# Shaping a minibinder against a beetle C-type lectin domain

An N-terminal methionine stands out at this site on a C-type lectin domain-containing protein from Callosobruchus maculatus. In the starting model, a helix, a loop and a strand of an 86-residue minibinder all converge on it.

Target sequence: MKLVSIESLEKSELLVAGLTQFLGDSQSMKFWTSGKRYGNTWIWDSTGYPARYTNWGPGQPSKKGRKKTCIEAVLNITAETLKWNNMDCSVANYFICESPVHSQVHYVEP

Starting binder: MSEEIKEKIKEFLEDFLKNINVDNTKAWKDFLKVIEEVGFEEAQELAKKVIKENDIPIEMFLSKDKDKETVFLVGSSKSADEIESQ

This is the structural model for those sequences.
């Protein structure tokens, strides 16, 4: 499994729904994603694609601290939001991994 | 029957605790077979029971969006550097 990528509003909303259902707690929680900064570009390491959809929280991404190169998603259960911060990749957090159920597809490469 | 299925789920979750990159493991393939045999909803309910019964520090939810079925696992107390190195 790989750290989650949040490529769309629809996926962000699916994650909020899933996280809220099982947590049941009114606390705010932070989760590592696969998002990482390479130079001036944010990339989902799990897919290799640049982050086109963004959902940065207030004042984010922070320009302070050159080590804040990983994306954490911040669940606010009351607001039903999943806003992003950049954070030092060495900080311990919760984390979300994903894997598709039926991606075991046999392809003939072009 | 149910106990055998729960053991397969437990093995998958324990493998995830050891190494997040489980997609090619026997335990992952066995879990996919569980989903095929009992369906998405029953597999999720059995997983909740396994997590609770064994105090596994993981939460799991399954999401079905259109034709895409995805397993999400929530773990704790790791840095992004640790996760990426596995």
């Amino acid at each position: 499994m790989k750290l989650v990528s949040i490529e769309s509003l629809e996926k962000s909303e699916l994650l909020v729904a899933g996280l809220t259902q099982f947590l049941g707690d009114s606390q705010s929680m932070k989760f590592w994603t696969s998002g990482k900064r390479y130079g001036n570009t944010w990339i989902w390491d799990s897919t290799g694609y640049p982050a086109r959809y963004t959902n940065w929280g207030p004042g984010q991404p922070s320009k302070k601290g050159r080590k804040k190169t990983c994306i954490e998603a911040v669940l606010n259960i009351t607001a039903e939001t999943l806003k992003w911060n950049n954070m030092d990749c060495s900080v311990a957090n919760y984390f979300i991994c994903e894997s598709p159920v039926h991606s075991q597809v046999h392809y003939v490469e072009p | 029957m149910s106990e055998e299925i729960k053991e397969k789920i437990k093995e998958f979750l324990e493998d995830f605790l050891k190494n997040i990159n489980v997609d090619n493991t026997k335990a992952w393939k066995d879990f996919l077979k569980v989903i095929e045999e009992v369906g998405f909803e029953e597999a999720q309910e059995l997983a909740k029971k396994v997590i609770k019964e064994n105090d596994i520090p993981i939460e799991m939810f399954l999401s079905k969006d259109k034709d895409k079925e995805t397993v999400f696992l929530v773990g704790s107390s790791k840095s992004a550097d640790e996760i990426e190195s596995q």

Beside that methionine, M1, the binder's second strand pairs with the target backbone from F95 to V101. Its first strand lies against the target helix carrying G18, L19 and F22, and its fourth helix reaches target W32 and C89. All structures and outcomes here are inferred from a predictive model, not measured. Each candidate is compared with its parent, the best design so far.

## 1. F12E, L32V, L73F, K78P

Together, F12E, L32V, L73F and K78P give a large predicted loss. In the parent, binder L73 rests against target M1, and K78 makes backbone hydrogen bonds to target W32 and N93. Phenylalanine may crowd the methionine, and proline lacks a backbone donor, but the candidate cannot be placed reliably enough to check either idea.

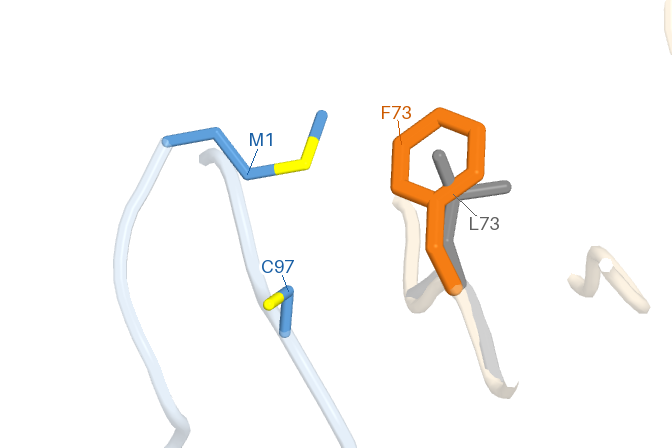
L73F near target M1 and C97, with the old side chain gray, the new one orange and target residues blue. Here and below, any dashes link polar atoms that lie close in one sampled model; the text counts only contacts that most of the models share.

## 2. L32F, F72Y, V74L, D81Y

With L32F, F72Y, V74L and D81Y, computed binding goes down sharply. The parent's F72 meets target L15 and E98, while its V74 meets target F22 and F31. Enlarging both might disturb the paired strand, although there is no dependable model of the complex to show it.

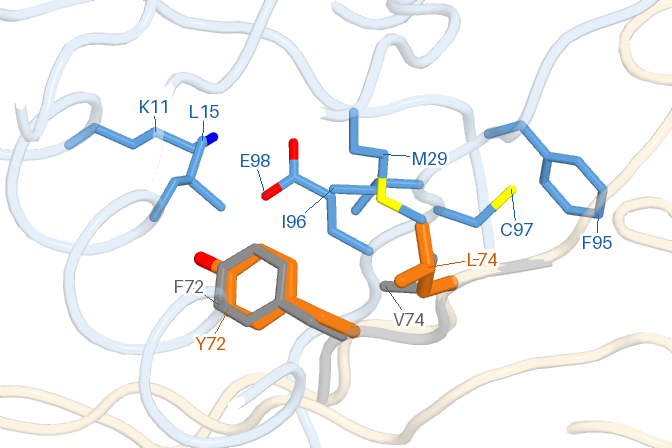
F72Y and V74L, with target K11, L15, M29 and F95 through E98.

## 3. F61I, T70V, L73I, D81W

The candidate carrying F61I, T70V, L73I and D81W is expected to be a much weaker binder. Binder I61 still touches target G18 and L19 but misses F22, which the phenylalanine ring reaches. W81 lies against target C89 and S90 without the aspartate's backbone bond to C89. Either loss could contribute.

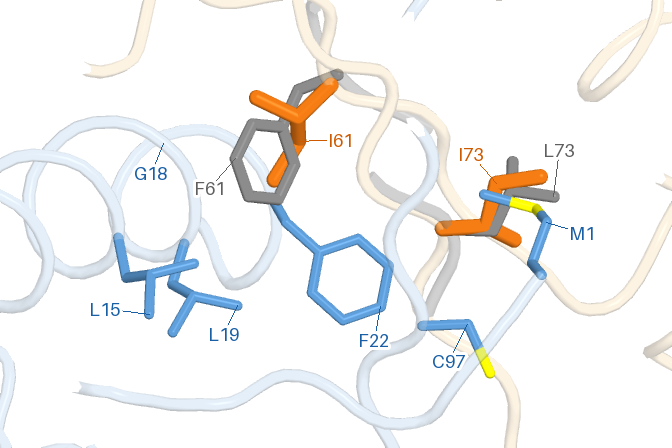
L73I and F61I, with target M1, G18, L19, F22 and C97.

## 4. F61N, L73M, I83L

F61N, L73M and I83L make a design that is far inferior by the score. Binder M73 and L83 keep their predecessors' partners, whereas N61 trades broad nonpolar contact for a hydrogen bond to the backbone of target G18. A small amide is probably a poor cover for this greasy helix face.

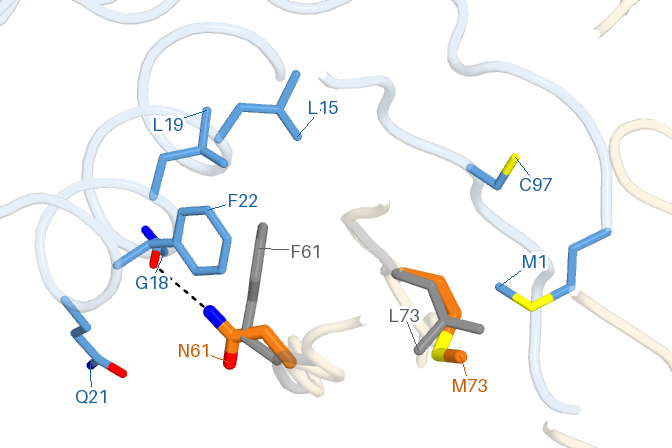
L73M and F61N, with target M1, G18, L19, F22 and C97.

## 5. I35K, F61Y, K78E, S79A

A large predicted loss follows I35K, F61Y, K78E and S79A. The substitutions put a charge where binder I35 meets target V101, and a hydroxyl on the ring facing target L19 and F22. Burying polar groups there could be costly, but the binder's placement is too uncertain to say.

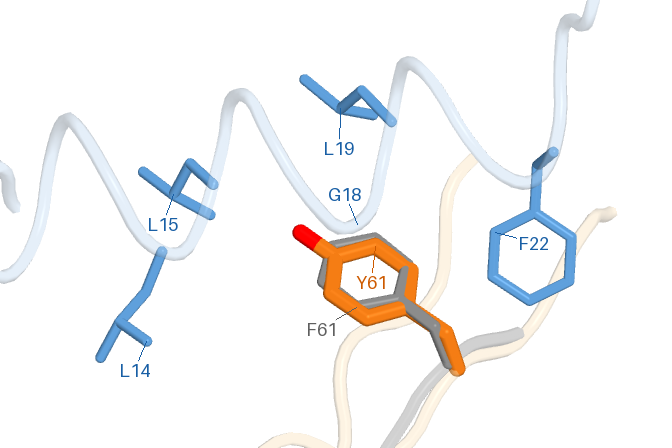
F61Y beside target L14, L15, G18, L19 and F22.

## 6. D23E, K48T

D23E and K48T bring a predicted gain, and both are carried forward. Binder D23 hydrogen-bonds to target S99 and the M1 backbone. The longer glutamate gives up the M1 bond but keeps the one to S99 and settles against that serine. Position 48 has no lasting target contact before or after, so E23 is the likelier contributor, though it is not tested alone.

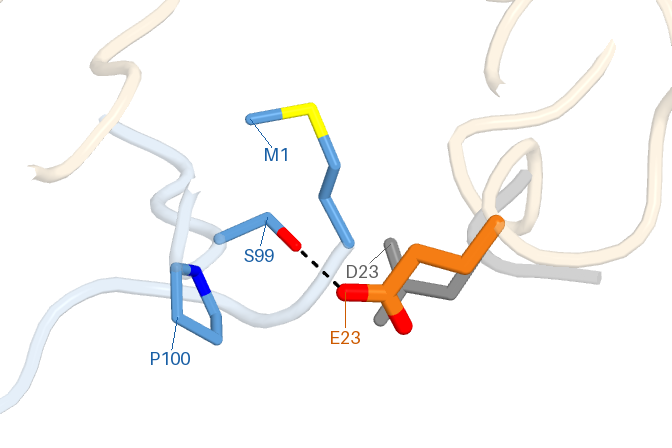
D23E near target M1, S99 and P100.

## 7. I20V, E59I, A80V

Computed binding goes up with I20V, E59I and A80V, making this the new parent. Binder V20 keeps the backbone bond to target M1 and picks up F95. Where E59 only grazes target F22, I59 leans on F22 and L23, a sensible nonpolar match. V80 adds target L3 to the alanine's contacts with W32, C70 and C89. Any of the three may help.

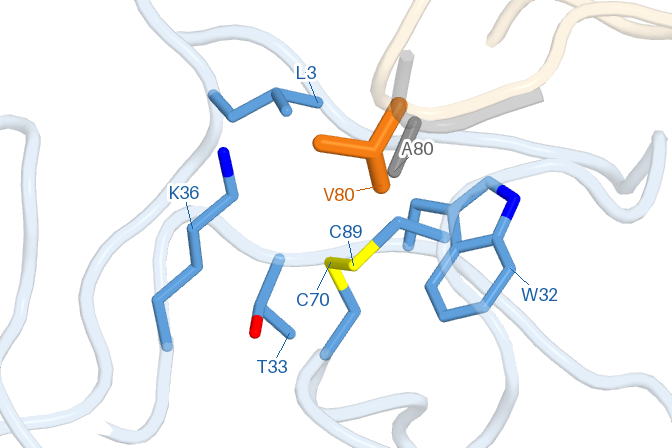
A80V among target L3, W32, C70 and C89.

## 8. E69D, S76T, I83V

The combination of E69D, S76T and I83V is inferior by the score. All three positions keep their partners, and D69 adds target H102, so the local contacts offer little explanation. Elsewhere, binder V20, F72 and V80 lose touch with target C97, V4 and L3 respectively, suggesting a looser fit.

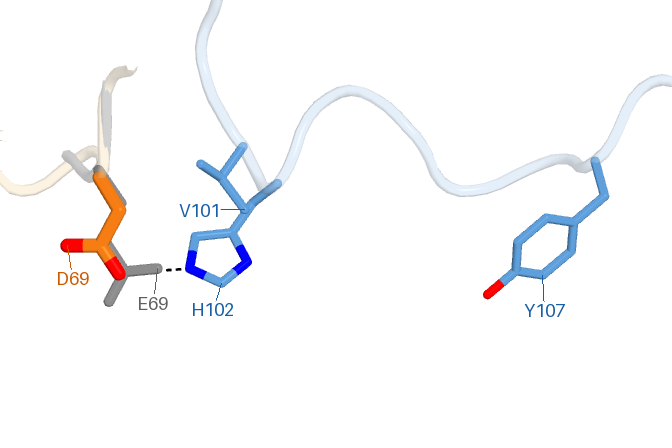
E69D beside target V101, H102 and Y107.

## 9. F61H, V71I, S79R, V80T

Introducing F61H, V71I, S79R and V80T causes a large predicted loss, with no trustworthy bound arrangement. Histidine is more polar than the parent's ring against the target helix, and isoleucine adds bulk where binder V71 meets target M1. Both are plausible liabilities.

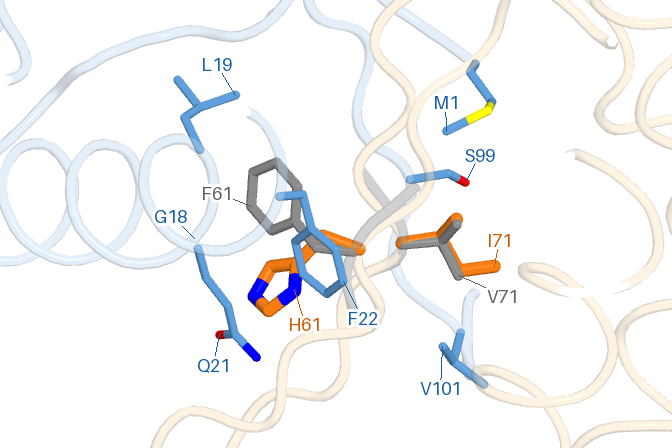
V71I and F61H, with target M1, G18, L19, F22 and S99.

## 10. E23D, I35V, D67N, S77R

E23D, I35V, D67N and S77R are expected to make a weaker binder. Back as aspartate, binder residue 23 bonds to the target M1 backbone but lets go of S99. R77 gains side contact with target N93 and Y94. The result fits a preference for glutamate at 23, without isolating it.

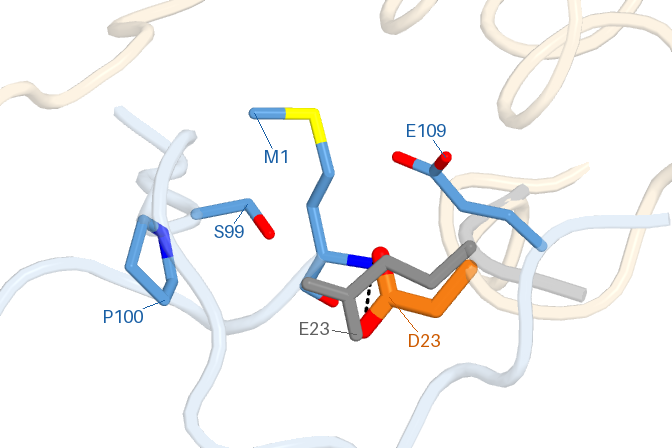
E23D near target M1, S99, P100 and E109.

## 11. L32F, D67S, L73M, E84S

Computed binding goes down with L32F, D67S, L73M and E84S. Binder F32 and M73 retain their neighbours, but S84 drops out of the interface. That removes a salt bridge to target K36, along with a likely repulsion from D45. Binder E23 also loses its bond to target S99, so the cost may be spread out.

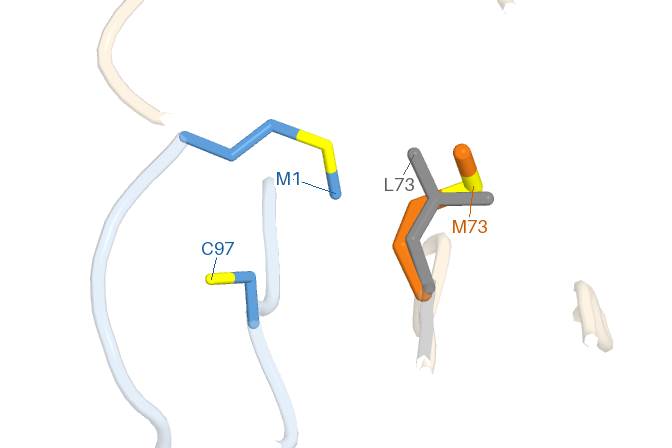
L73M beside target M1 and C97.

## 12. Q44A, K68R, V71R, E84K

With Q44A, K68R, V71R and E84K, the candidate is far inferior by the score and finds no reliable seat on the target. Judging from the parent, R71 would put a long, charged side chain against target M1, and K84 would face target K36 with a like charge. A44 may also fall short of target F22.

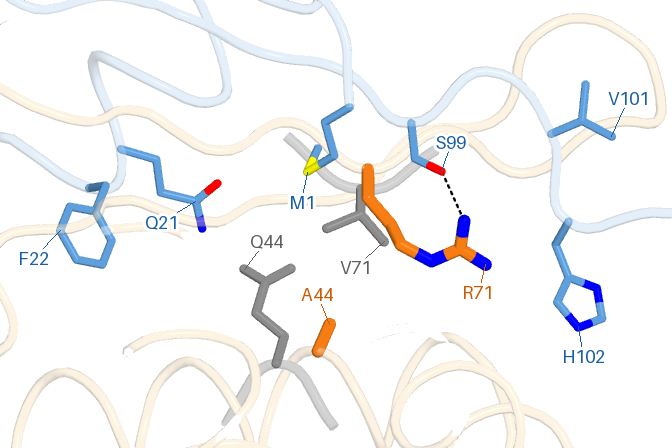
V71R and Q44A, with target M1, F22, S99 and V101.

## 13. V20W, G75F, S77Y, E84Y

The aromatic substitutions V20W, G75F, S77Y and E84Y produce a large predicted loss. The rings all find target surface, but the backbone bonds from binder 20 to target M1 and from binder 77 to target N93 disappear, as does the salt bridge to target K36. Binder F75 now touches target F95 while binder F16 loses it, which looks like crowding.

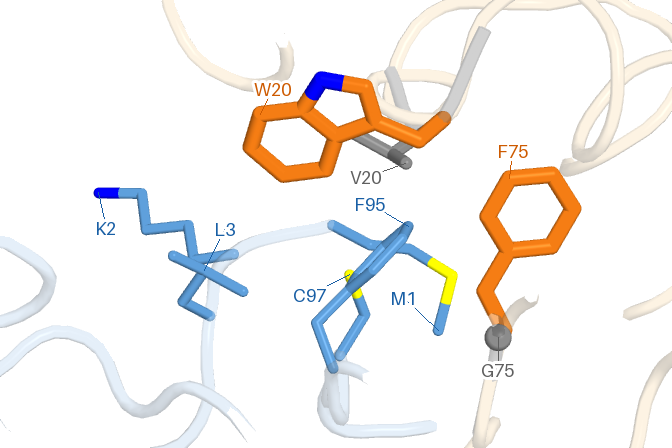
V20W and G75F, with target M1, K2, L3, F95 and C97.

## 14. T48E, K68M, G75L, V80Y

A much weaker binder is expected from T48E, K68M, G75L and V80Y. Binder Y80 adds hydrogen bonds to target D45 and the S34 backbone. However, a side chain at binder 75 again meets target F95 as binder F16 loses that contact. The repetition suggests that glycine leaves room the interface needs.

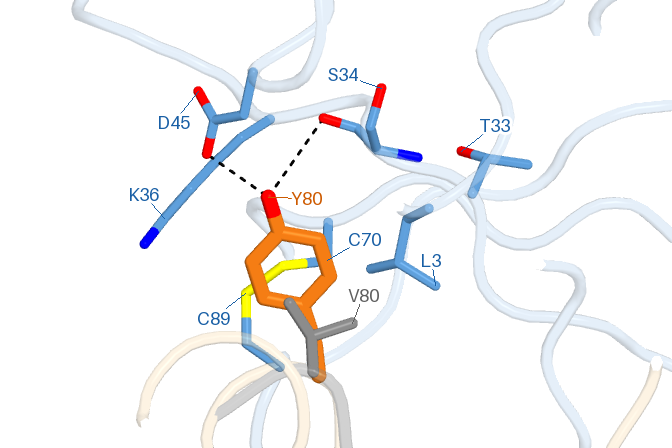
V80Y among target L3, S34, K36, D45, C70 and C89.

## 15. E69I, F72Y, S76P, V80S

E69I, F72Y, S76P and V80S are together superior by the score, and all four pass into the parent. Binder I69 keeps the backbone bond to target V101 and offers that valine a nonpolar neighbour. Y72, P76 and S80 actually make less contact, though S80 keeps target W32 and C89. Elsewhere, binder E36 reaches target V105, and S77 gains a hydrogen bond to the target N93 backbone. Proline might steady that loop, but the contacts do not settle the cause.

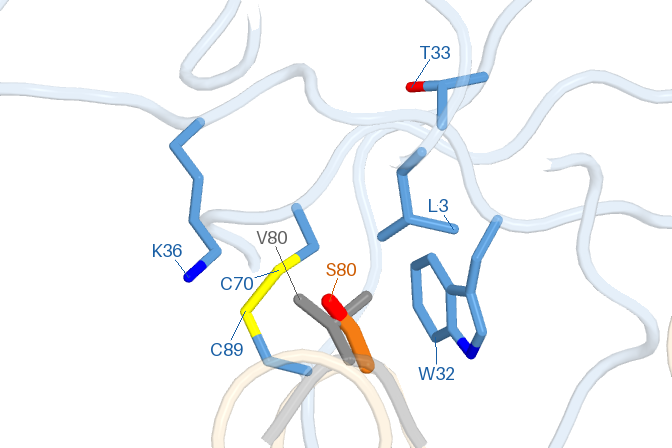
V80S among target L3, W32, C70 and C89.

## 16. F61Q, S79Y, D81Y

Computed binding goes down steeply with F61Q, S79Y and D81Y. Binder Q61 touches target G18 but loses L19 and F22. Y81 moves in beside target W32 and C70, while binder S80 loses its backbone bond to target C89, suggesting that the fourth helix shifts.

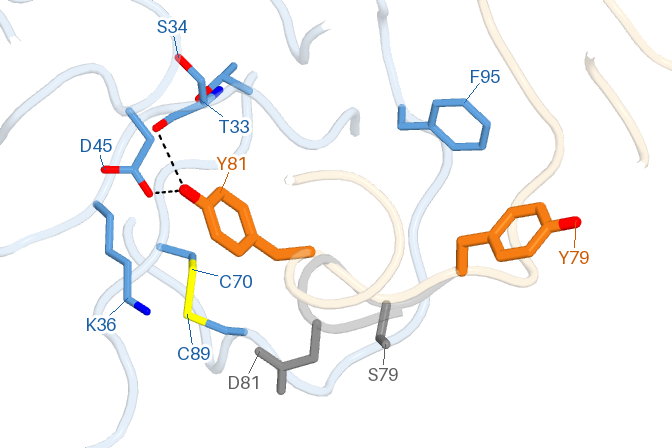
D81Y and S79Y, with target S34, K36, D45, C70, C89 and F95.

## The best design and what the target favors

Candidate 15 is the best overall, with a large predicted gain over the start. It carries I20V, D23E, K48T, E59I, E69I, F72Y, S76P and A80S.

Final binder: MSEEIKEKIKEFLEDFLKNVNVENTKAWKDFLKVIEEVGFEEAQELATKVIKENDIPIIMFLSKDKDKITVYLVGPSKSSDEIESQ

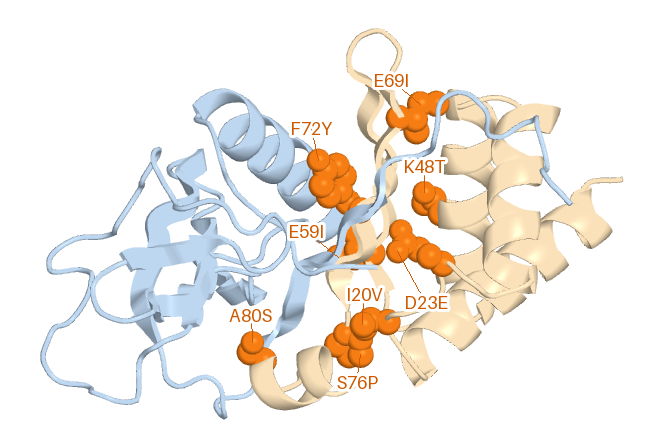
The final complex, with the target pale blue, the binder pale orange and side chains that differ from the start as orange spheres.

Because substitutions always come in groups, each positional preference is an inference. The predictions favor intact backbone pairing from binder 69, 71, 73 and 75 to target V101, S99, C97 and F95, with glycine at 75. Around target M1 they favor the binder's nonpolar F16, V20, V22, V71 and L73, with E23 reaching target S99.

On the target helix, they favor isoleucine at binder 59 and phenylalanine at 61. Every candidate that replaces F61 shows a large predicted loss. Near target W32 and C89, the favored designs have alanine, valine or serine at binder 80, and they keep E84 to pair with target K36.

The predictions argue against reshaping binder V71 or L73, adding a side chain at 75, or trading backbone hydrogen bonds for the extra surface of large rings.